# Nanobody mutations against a Thermoprotei NifU family protein

Target, a NifU family protein from Thermoprotei: MKNLRILAEEVAKIYNEKRAPEANLEIINVDETSSSVIVRITGSFCRTCGVDDWIVDYLYELKEKGIDAKLEDYYIDYEKEEAIAKFVVLGTKEND

Starting nanobody binder, numbered sequentially along the chain: EVQLVESGGGLVQAGGSLRLSCVASGIDVEDSLLAWYRQPPGNERDWVATIYGRLLLYADSVKGRFTVSRDNAKNTLYLQMNSLEPEDTATYYCWDVDNDIWGQGTLVTVSS

Co-folded model of the target and the binder:
Amino acid sequence: MKNLRILAEEVAKIYNEKRAPEANLEIINVDETSSSVIVRITGSFCRTCGVDDWIVDYLYELKEKGIDAKLEDYYIDYEKEEAIAKFVVLGTKEND
Amino acid sequence: EVQLVESGGGLVQAGGSLRLSCVASGIDVEDSLLAWYRQPPGNERDWVATIYGRLLLYADSVKGRFTVSRDNAKNTLYLQMNSLEPEDTATYYCWDVDNDIWGQGTLVTVSS
């Protein structure tokens, strides 16, 4: 998918503006061919109830920017206070 | 010092299989965020797979054909490649994401 890395990084910045330092998100990988984004989220959010909600919040921010996506899979390492998640973009067009 | 050394590449016929190894030192593969990438001739590096804890992630182009695993006792990451296609021809690298360390690569050539 064209310019996915740019969009994913913009949304990561928005995510972090609203949620750091409790959750800080960085882009690990963007695969334009499969339209996937792998992120790492670090912080004290791993000690809260509803840890999954912090991960799904990236999906929410993507949708706010007109990017339809789904959360495909994730893993939480509670000792390291981090999560790894893969999102798959289903579409990016809001208008025409 | 973190070092990654890939091996197991070679020439194989389409439909064949190979297993690549990435021997690590300076880190524990069990506790590390690791990835396989490949660089086809004349192209940029493409993501192949990522492993962290029990999480296994694959690019769509290799899903169902490639399997990542590790042997913690040997501190080695593996990439089992089955049903190889000419499009899989590339130099394969393992990558330690946190330390930003790459191996030297191992060449896989798939002939039709």
């Amino acid at each position: 998918m064209k310019n996915l890395r740019i969009l994913a990084e913009e949304v990561a910045k928005i995510y972090n503006e609203k949620r750091a330092p409790e959750a800080n998100l960085e882009i690990i990988n963007v695969d334009e061919t499969s339209s996937s984004v792998i992120v790492r989220i670090t912080g004290s959010f791993c000690r809260t109830c509803g840890v999954d909600d912090w991960i799904v919040d990236y999906l929410y921010e993507l949708k706010e920017k007109g990017i339809d996506a789904k959360l495909e899979d994730y893993y939480i390492d509670y000792e390291k206070e981090e999560a790894i998640a893969k999102f798959v973009v289903l579409g990016t067009k809001e208008n025409d | 010092e973190v070092q990654l050394v890939e091996s197991g590449g070679g020439l194989v016929q389409a439909g064949g299989s190979l297993r690549l190894s990435c021997v690590a030192s300076g880190i524990d593969v069990e506790d590390s965020l690791l990835a396989w990438y490949r660089q086809p001739p004349g192209n940029e590096r493409d993501w192949v797979a990522t492993i962290y804890g029990r999480l296994l992630l694959y690019a769509d182009s290799v899903k169902g054909r490639f399997t990542v695993s590790r042997d913690n006792a040997k501190n080695t990451l593996y990439l089992q490649m089955n049903s190889l296609e000419p499009e899989d021809t590339a130099t394969y690298y393992c990558w330690d994401v946190d330390n930003d360390i790459w191996g030297q690569g191992t060449l896989v050539t798939v002939s039709s």

All structures here are computed, and every effect on binding is a prediction drawn from them, not a measurement.

## 1. Leu57Pro

Leu57Pro versus the starting design: predicted to be much weaker. The binder's Leu57, in CDR2, rests against target Ile38 and Lys86, while the proline candidate has no reliable docked position. Proline probably shortens this nonpolar contact and may also distort the backbone.

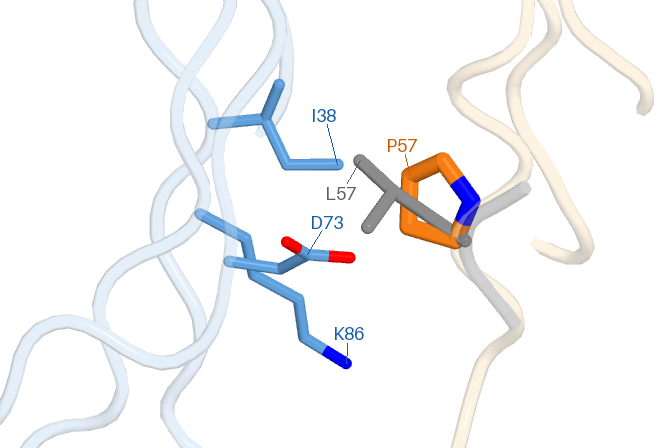
Leu57Pro beside target Ile38, Asp73 and Lys86, with the old side chain gray, the new one orange and target residues blue. The close-ups each come from a single predicted structure, whose polar contacts are dashed; the text counts only contacts that most of the models share.

## 2. Asp31Thr

Asp31Thr seems not to matter for predicted binding. This CDR1 residue hydrogen-bonds to target Lys80 through its backbone, which threonine does equally well. The negative charge appears dispensable, but the starting design remains the current lead.

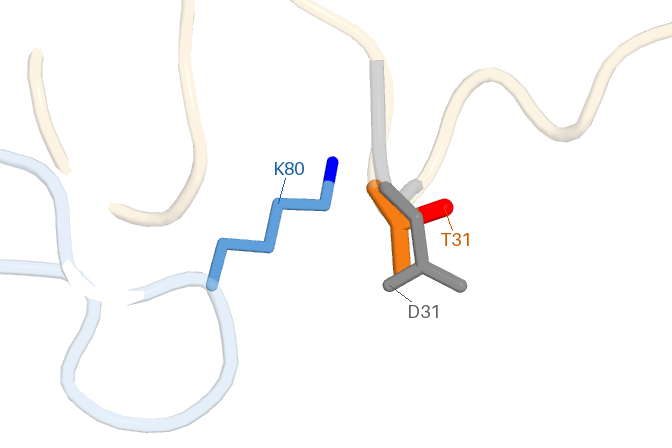
Asp31Thr with target Lys80.

## 3. Tyr52Thr

The Tyr52Thr candidate's modeled grip is far looser than the current lead's. In CDR2, Tyr52 lies against target Tyr75, Asp77, Glu82 and Ile84, and hydrogen-bonds to both acidic residues. Threonine yields no trustworthy complex, probably because it is too short to span this patch.

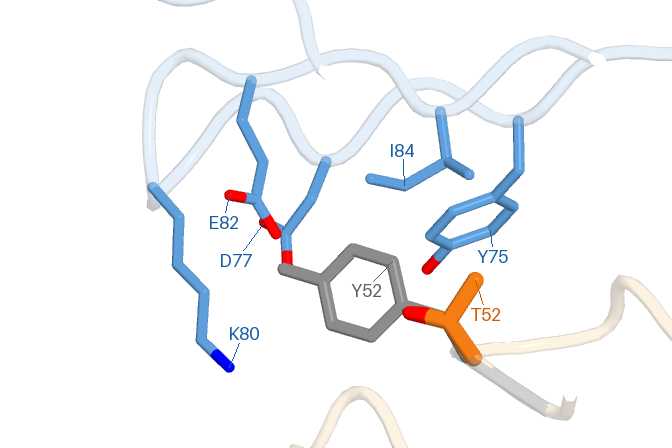
Tyr52Thr with target Tyr75, Asp77, Glu82 and Ile84.

## 4. Tyr58Ser

Tyr58Ser likely makes the nanobody a much looser binder than the current lead. Tyr58 in CDR2 forms a backbone hydrogen bond to target Lys86, which serine could also make, yet the docking becomes uncertain. The contacts do not explain this; the ring may support the nanobody's own structure.

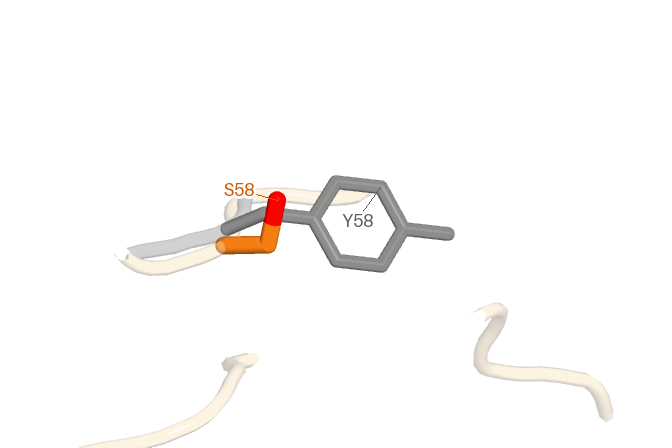
Tyr58Ser, with no target residue near enough to draw.

## 5. Gly53Phe

Once Gly53Phe is introduced, the nanobody is predicted to bind more tightly. Gly53 in CDR2 only grazes target Tyr75, whereas phenylalanine packs against it, plausibly covering exposed aromatic surface. The binder's framework Asp60 also gains a backbone hydrogen bond to target Ser34. This candidate becomes the current lead.

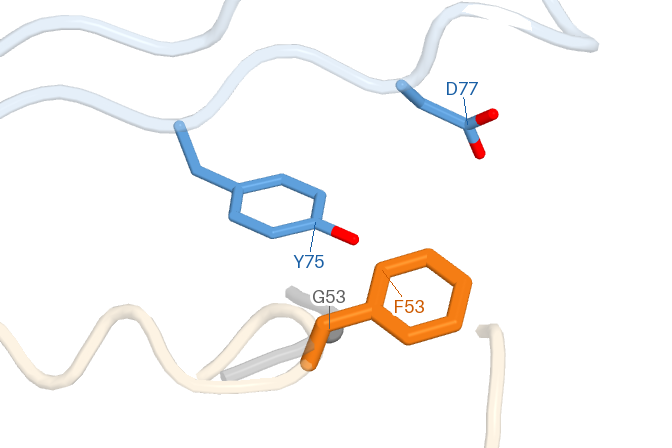
Gly53Phe with target Tyr75 and Asp77.

## 6. Tyr52His

Against the current lead, Tyr52His is expected to be by far the weaker binder. The tyrosine's packing on target Tyr75, Glu82 and Ile84 and its hydrogen bonds to Asp77 and Glu82 give way to an unsettled complex. With threonine also faring badly, the site seems to need tyrosine's larger ring and reach.

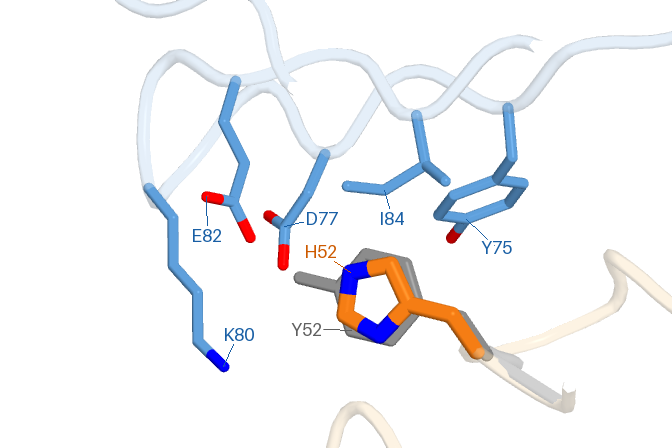
Tyr52His laid onto the earlier design's pose, with target Tyr75, Asp77, Glu82 and Ile84.

## 7. Leu57Phe

Leu57Phe versus the current lead: predicted to be stronger. Phenylalanine keeps leucine's contacts with target Ile38 and Lys86 and extends to Asp73, while the binder's Leu33 picks up target Ile84. The broader packing apparently outweighs the loss of binder Trp47's contact with target Lys86 and of the hydrogen bonds from Tyr52 to target Asp77 and Tyr58 to target Lys86. Phe57 joins Phe53 in the current lead.

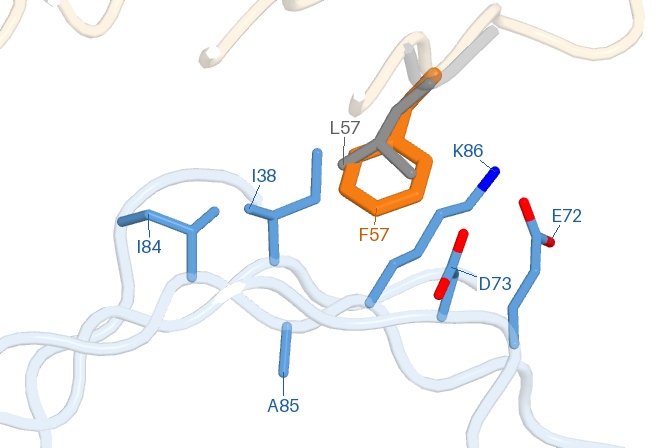
Leu57Phe with target Ile38, Asp73 and Lys86.

## 8. Val97Gly

Val97Gly seems to help binding in the model. Valine in CDR3 touches target Ile28; glycine instead makes a backbone hydrogen bond to target Arg40, and the binder's Trp95 takes over Ile28. Removing the side chain probably lets the loop settle closer. Gly97 is carried forward into the current lead.

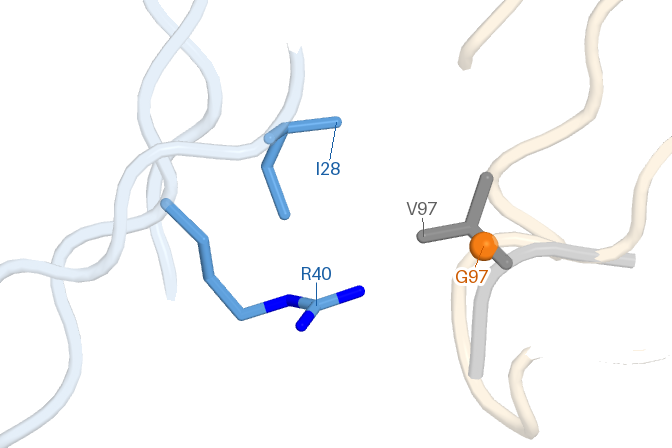
Val97Gly with target Ile28 and Arg40.

## 9. Phe53Leu

The Phe53Leu candidate's computed hold on the target is much looser than before. In the current lead, Phe53 covers target Tyr75 and Asp77, but leucine leaves the nanobody without a dependable placement. Since glycine allowed docking earlier, the branched side chain may fit poorly in addition to lacking a flat ring.

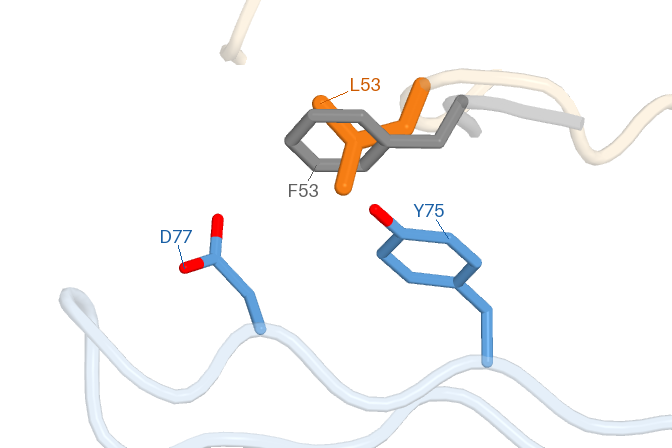
Phe53Leu with target Tyr75 and Asp77.

## 10. Gly97Tyr

Gly97Tyr likely loosens binding greatly relative to the current lead. Tyrosine hydrogen-bonds to target Glu26 and touches Glu26, Ile28 and Arg40, and the binder's Asp98 is no longer near the like-charged target Glu82. However, the backbone bond to Arg40 and binder Trp95's contact with Ile28 disappear. The new contacts apparently cannot replace that close fit.

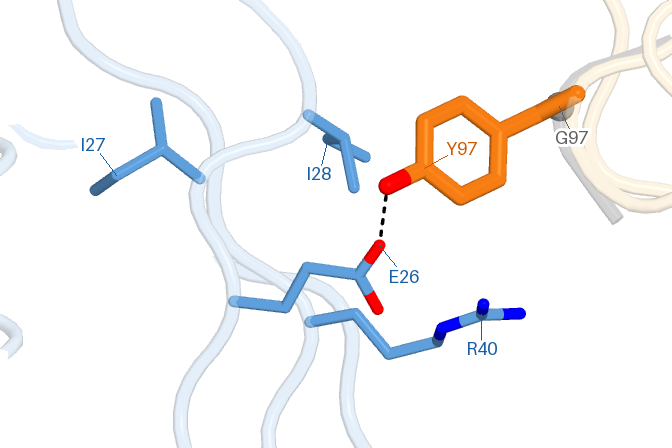
Gly97Tyr with target Glu26, Ile28 and Arg40.

## 11. Leu55Gln

With Leu55Gln, the nanobody becomes a much weaker binder in the prediction. Leu55 in CDR2 nestles against target Asp73, Tyr74, Tyr75 and Ile84, whereas glutamine gives no convincing bound arrangement. Burying a polar amide on this largely nonpolar patch is probably costly.

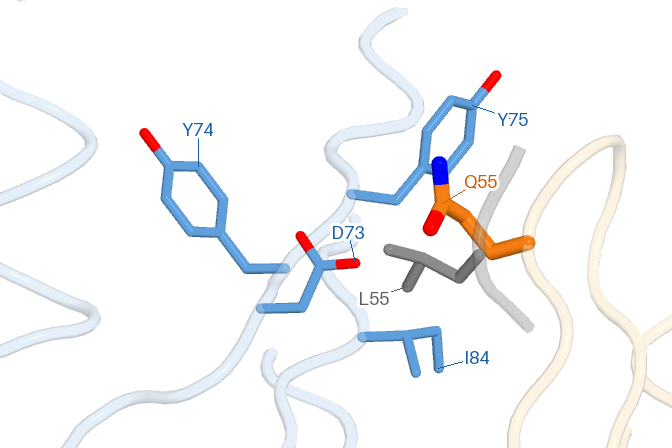
Leu55Gln with target Asp73, Tyr74, Tyr75 and Ile84.

## 12. Asp31Leu

Compared with the current lead, Asp31Leu is probably the weaker binder. The backbone bond to target Lys80 survives, though binder Asp60 loses its bond to target Ser34. The local contacts offer no clear cause. Given threonine's neutral result, this position may prefer a small polar side chain.

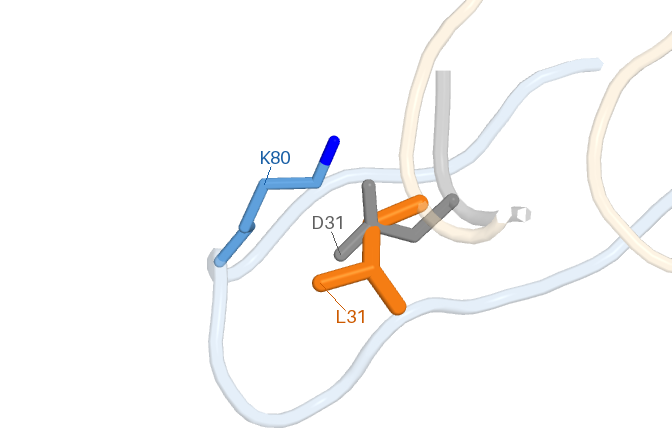
Asp31Leu with target Lys80.

## 13. Arg54Gly

Arg54Gly versus the current lead: computed to be much weaker. Arg54 in CDR2 now forms a salt bridge with target Asp73, hydrogen-bonds to the backbone of Tyr74 and lies on Tyr75. Glycine keeps no lasting contact, suggesting that the arginine side chain is an important anchor.

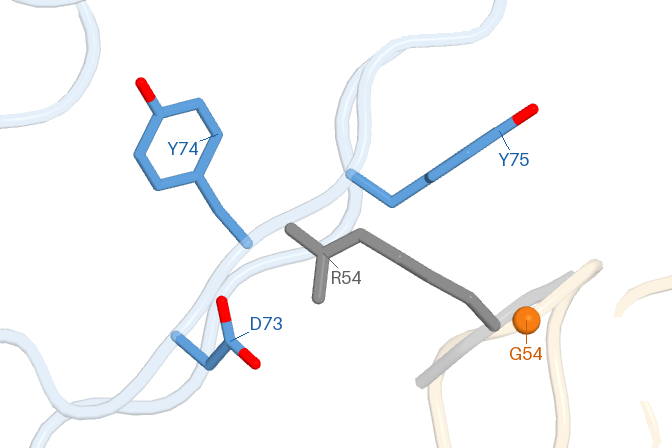
Arg54Gly with target Asp73, Tyr74 and Tyr75.

## 14. Phe57Leu

Phe57Leu seems to hurt predicted binding. Leucine still meets target Ile38 and Lys86 but gives up Asp73. The binder's Tyr58 regains its backbone bond to Lys86, apparently without making up the difference. This reversal agrees with candidate 7 in favoring the ring's wider coverage.

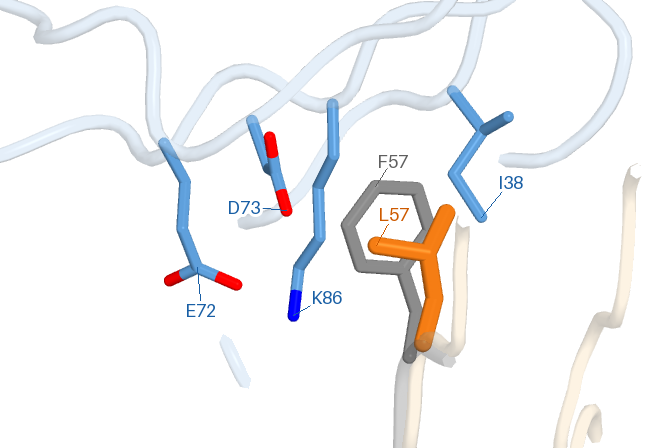
Phe57Leu with target Ile38, Asp73 and Lys86.

## 15. Gly97Leu

The Gly97Leu candidate's expected grip is far looser than the current lead's. Leucine touches target Ile28 in place of the binder's Trp95, and the backbone bonds from position 97 to target Arg40 and from Asp60 to target Ser34 vanish. As with valine and tyrosine, a side chain here seems to keep Trp95 off the target.

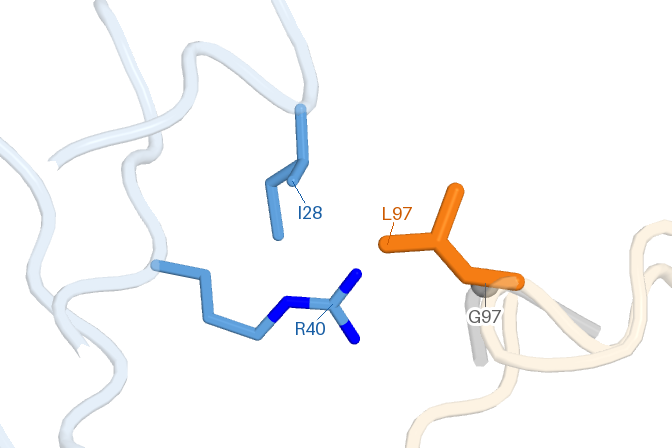
Gly97Leu with target Ile28 and Arg40.

## 16. Leu33Val

Leu33Val likely makes the nanobody a far looser binder than the current lead. Leu33 in CDR1 bridges target Ile28 and Ile84, while the valine candidate cannot be placed with confidence. Valine is similarly nonpolar but probably too short to reach both isoleucines.

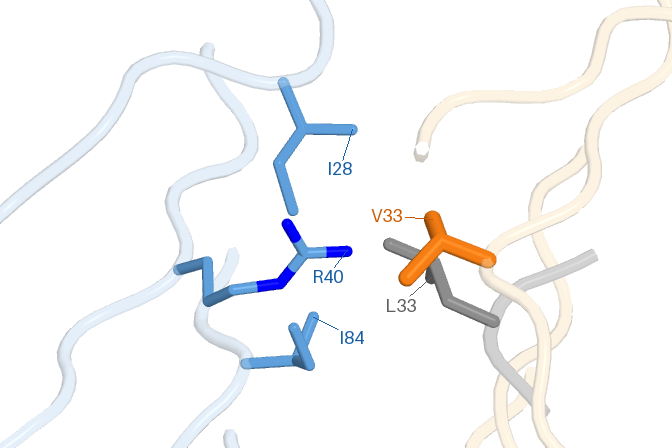
Leu33Val with target Ile28, Arg40 and Ile84.

## 17. Arg54Leu

Once Arg54Leu is made, modeled binding becomes much weaker. Leucine replaces none of arginine's interactions with target Asp73, Tyr74 and Tyr75, and binder Asp60 loses its bond to target Ser34. Together with the glycine result, this suggests that the site needs arginine's length, charge and hydrogen bonding, which nonpolar bulk cannot supply.

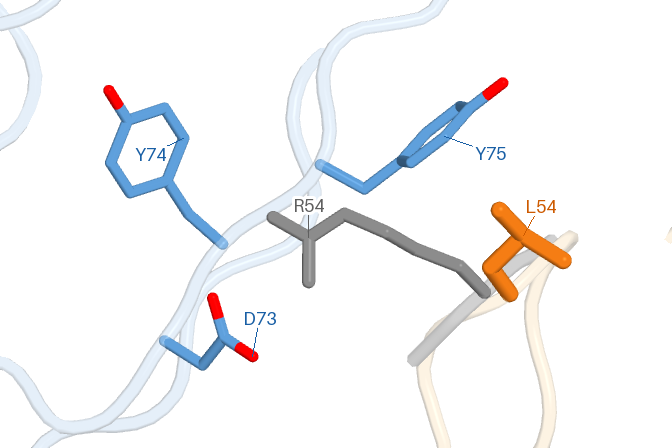
Arg54Leu with target Asp73, Tyr74 and Tyr75.

## Final design

The best design is candidate 8, carrying Gly53Phe, Leu57Phe and Val97Gly. It is predicted to bind much more strongly than the starting nanobody, with a confidently modeled interface.

Final sequence: EVQLVESGGGLVQAGGSLRLSCVASGIDVEDSLLAWYRQPPGNERDWVATIYFRLLFYADSVKGRFTVSRDNAKNTLYLQMNSLEPEDTATYYCWDGDNDIWGQGTLVTVSS

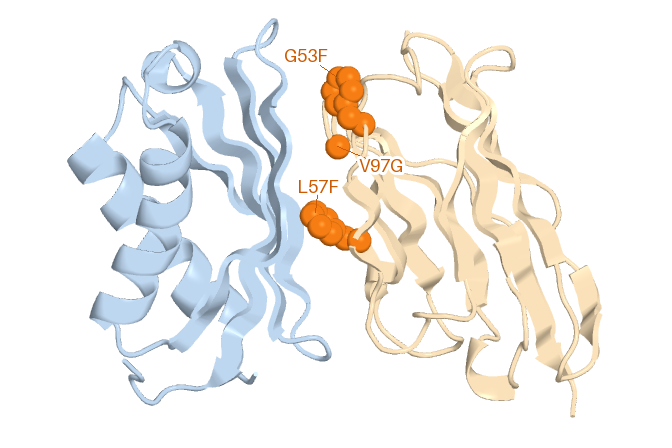
The whole final complex, with the target pale blue, the binder pale orange and side chains that differ from the start as orange spheres.

## What this target wants from a binder

The predictions favor an interface carried largely by CDR2, lying across the target's strands. On the binder, they favor tyrosine at 52 to cover target Tyr75 and Ile84 and hydrogen-bond to Glu82, phenylalanine at 53 against Tyr75, and arginine at 54 to pair with Asp73. Nonpolar leucine suits 55, and phenylalanine at 57 spans target Ile38, Asp73 and Lys86. Tyr58 is worth keeping, although its role is unclear.

Outside CDR2, the models prefer leucine at binder position 33, between target Ile28 and Ile84. Glycine at 97 bonds to target Arg40 through its backbone and seems to leave room for Trp95 on Ile28. Position 31 accepts aspartate or threonine.

The predictions disfavor smaller side chains at binder positions 33, 52, 54 and 58, leucine at 31 or 53, a polar amide at 55, proline at 57 and bulk at 97.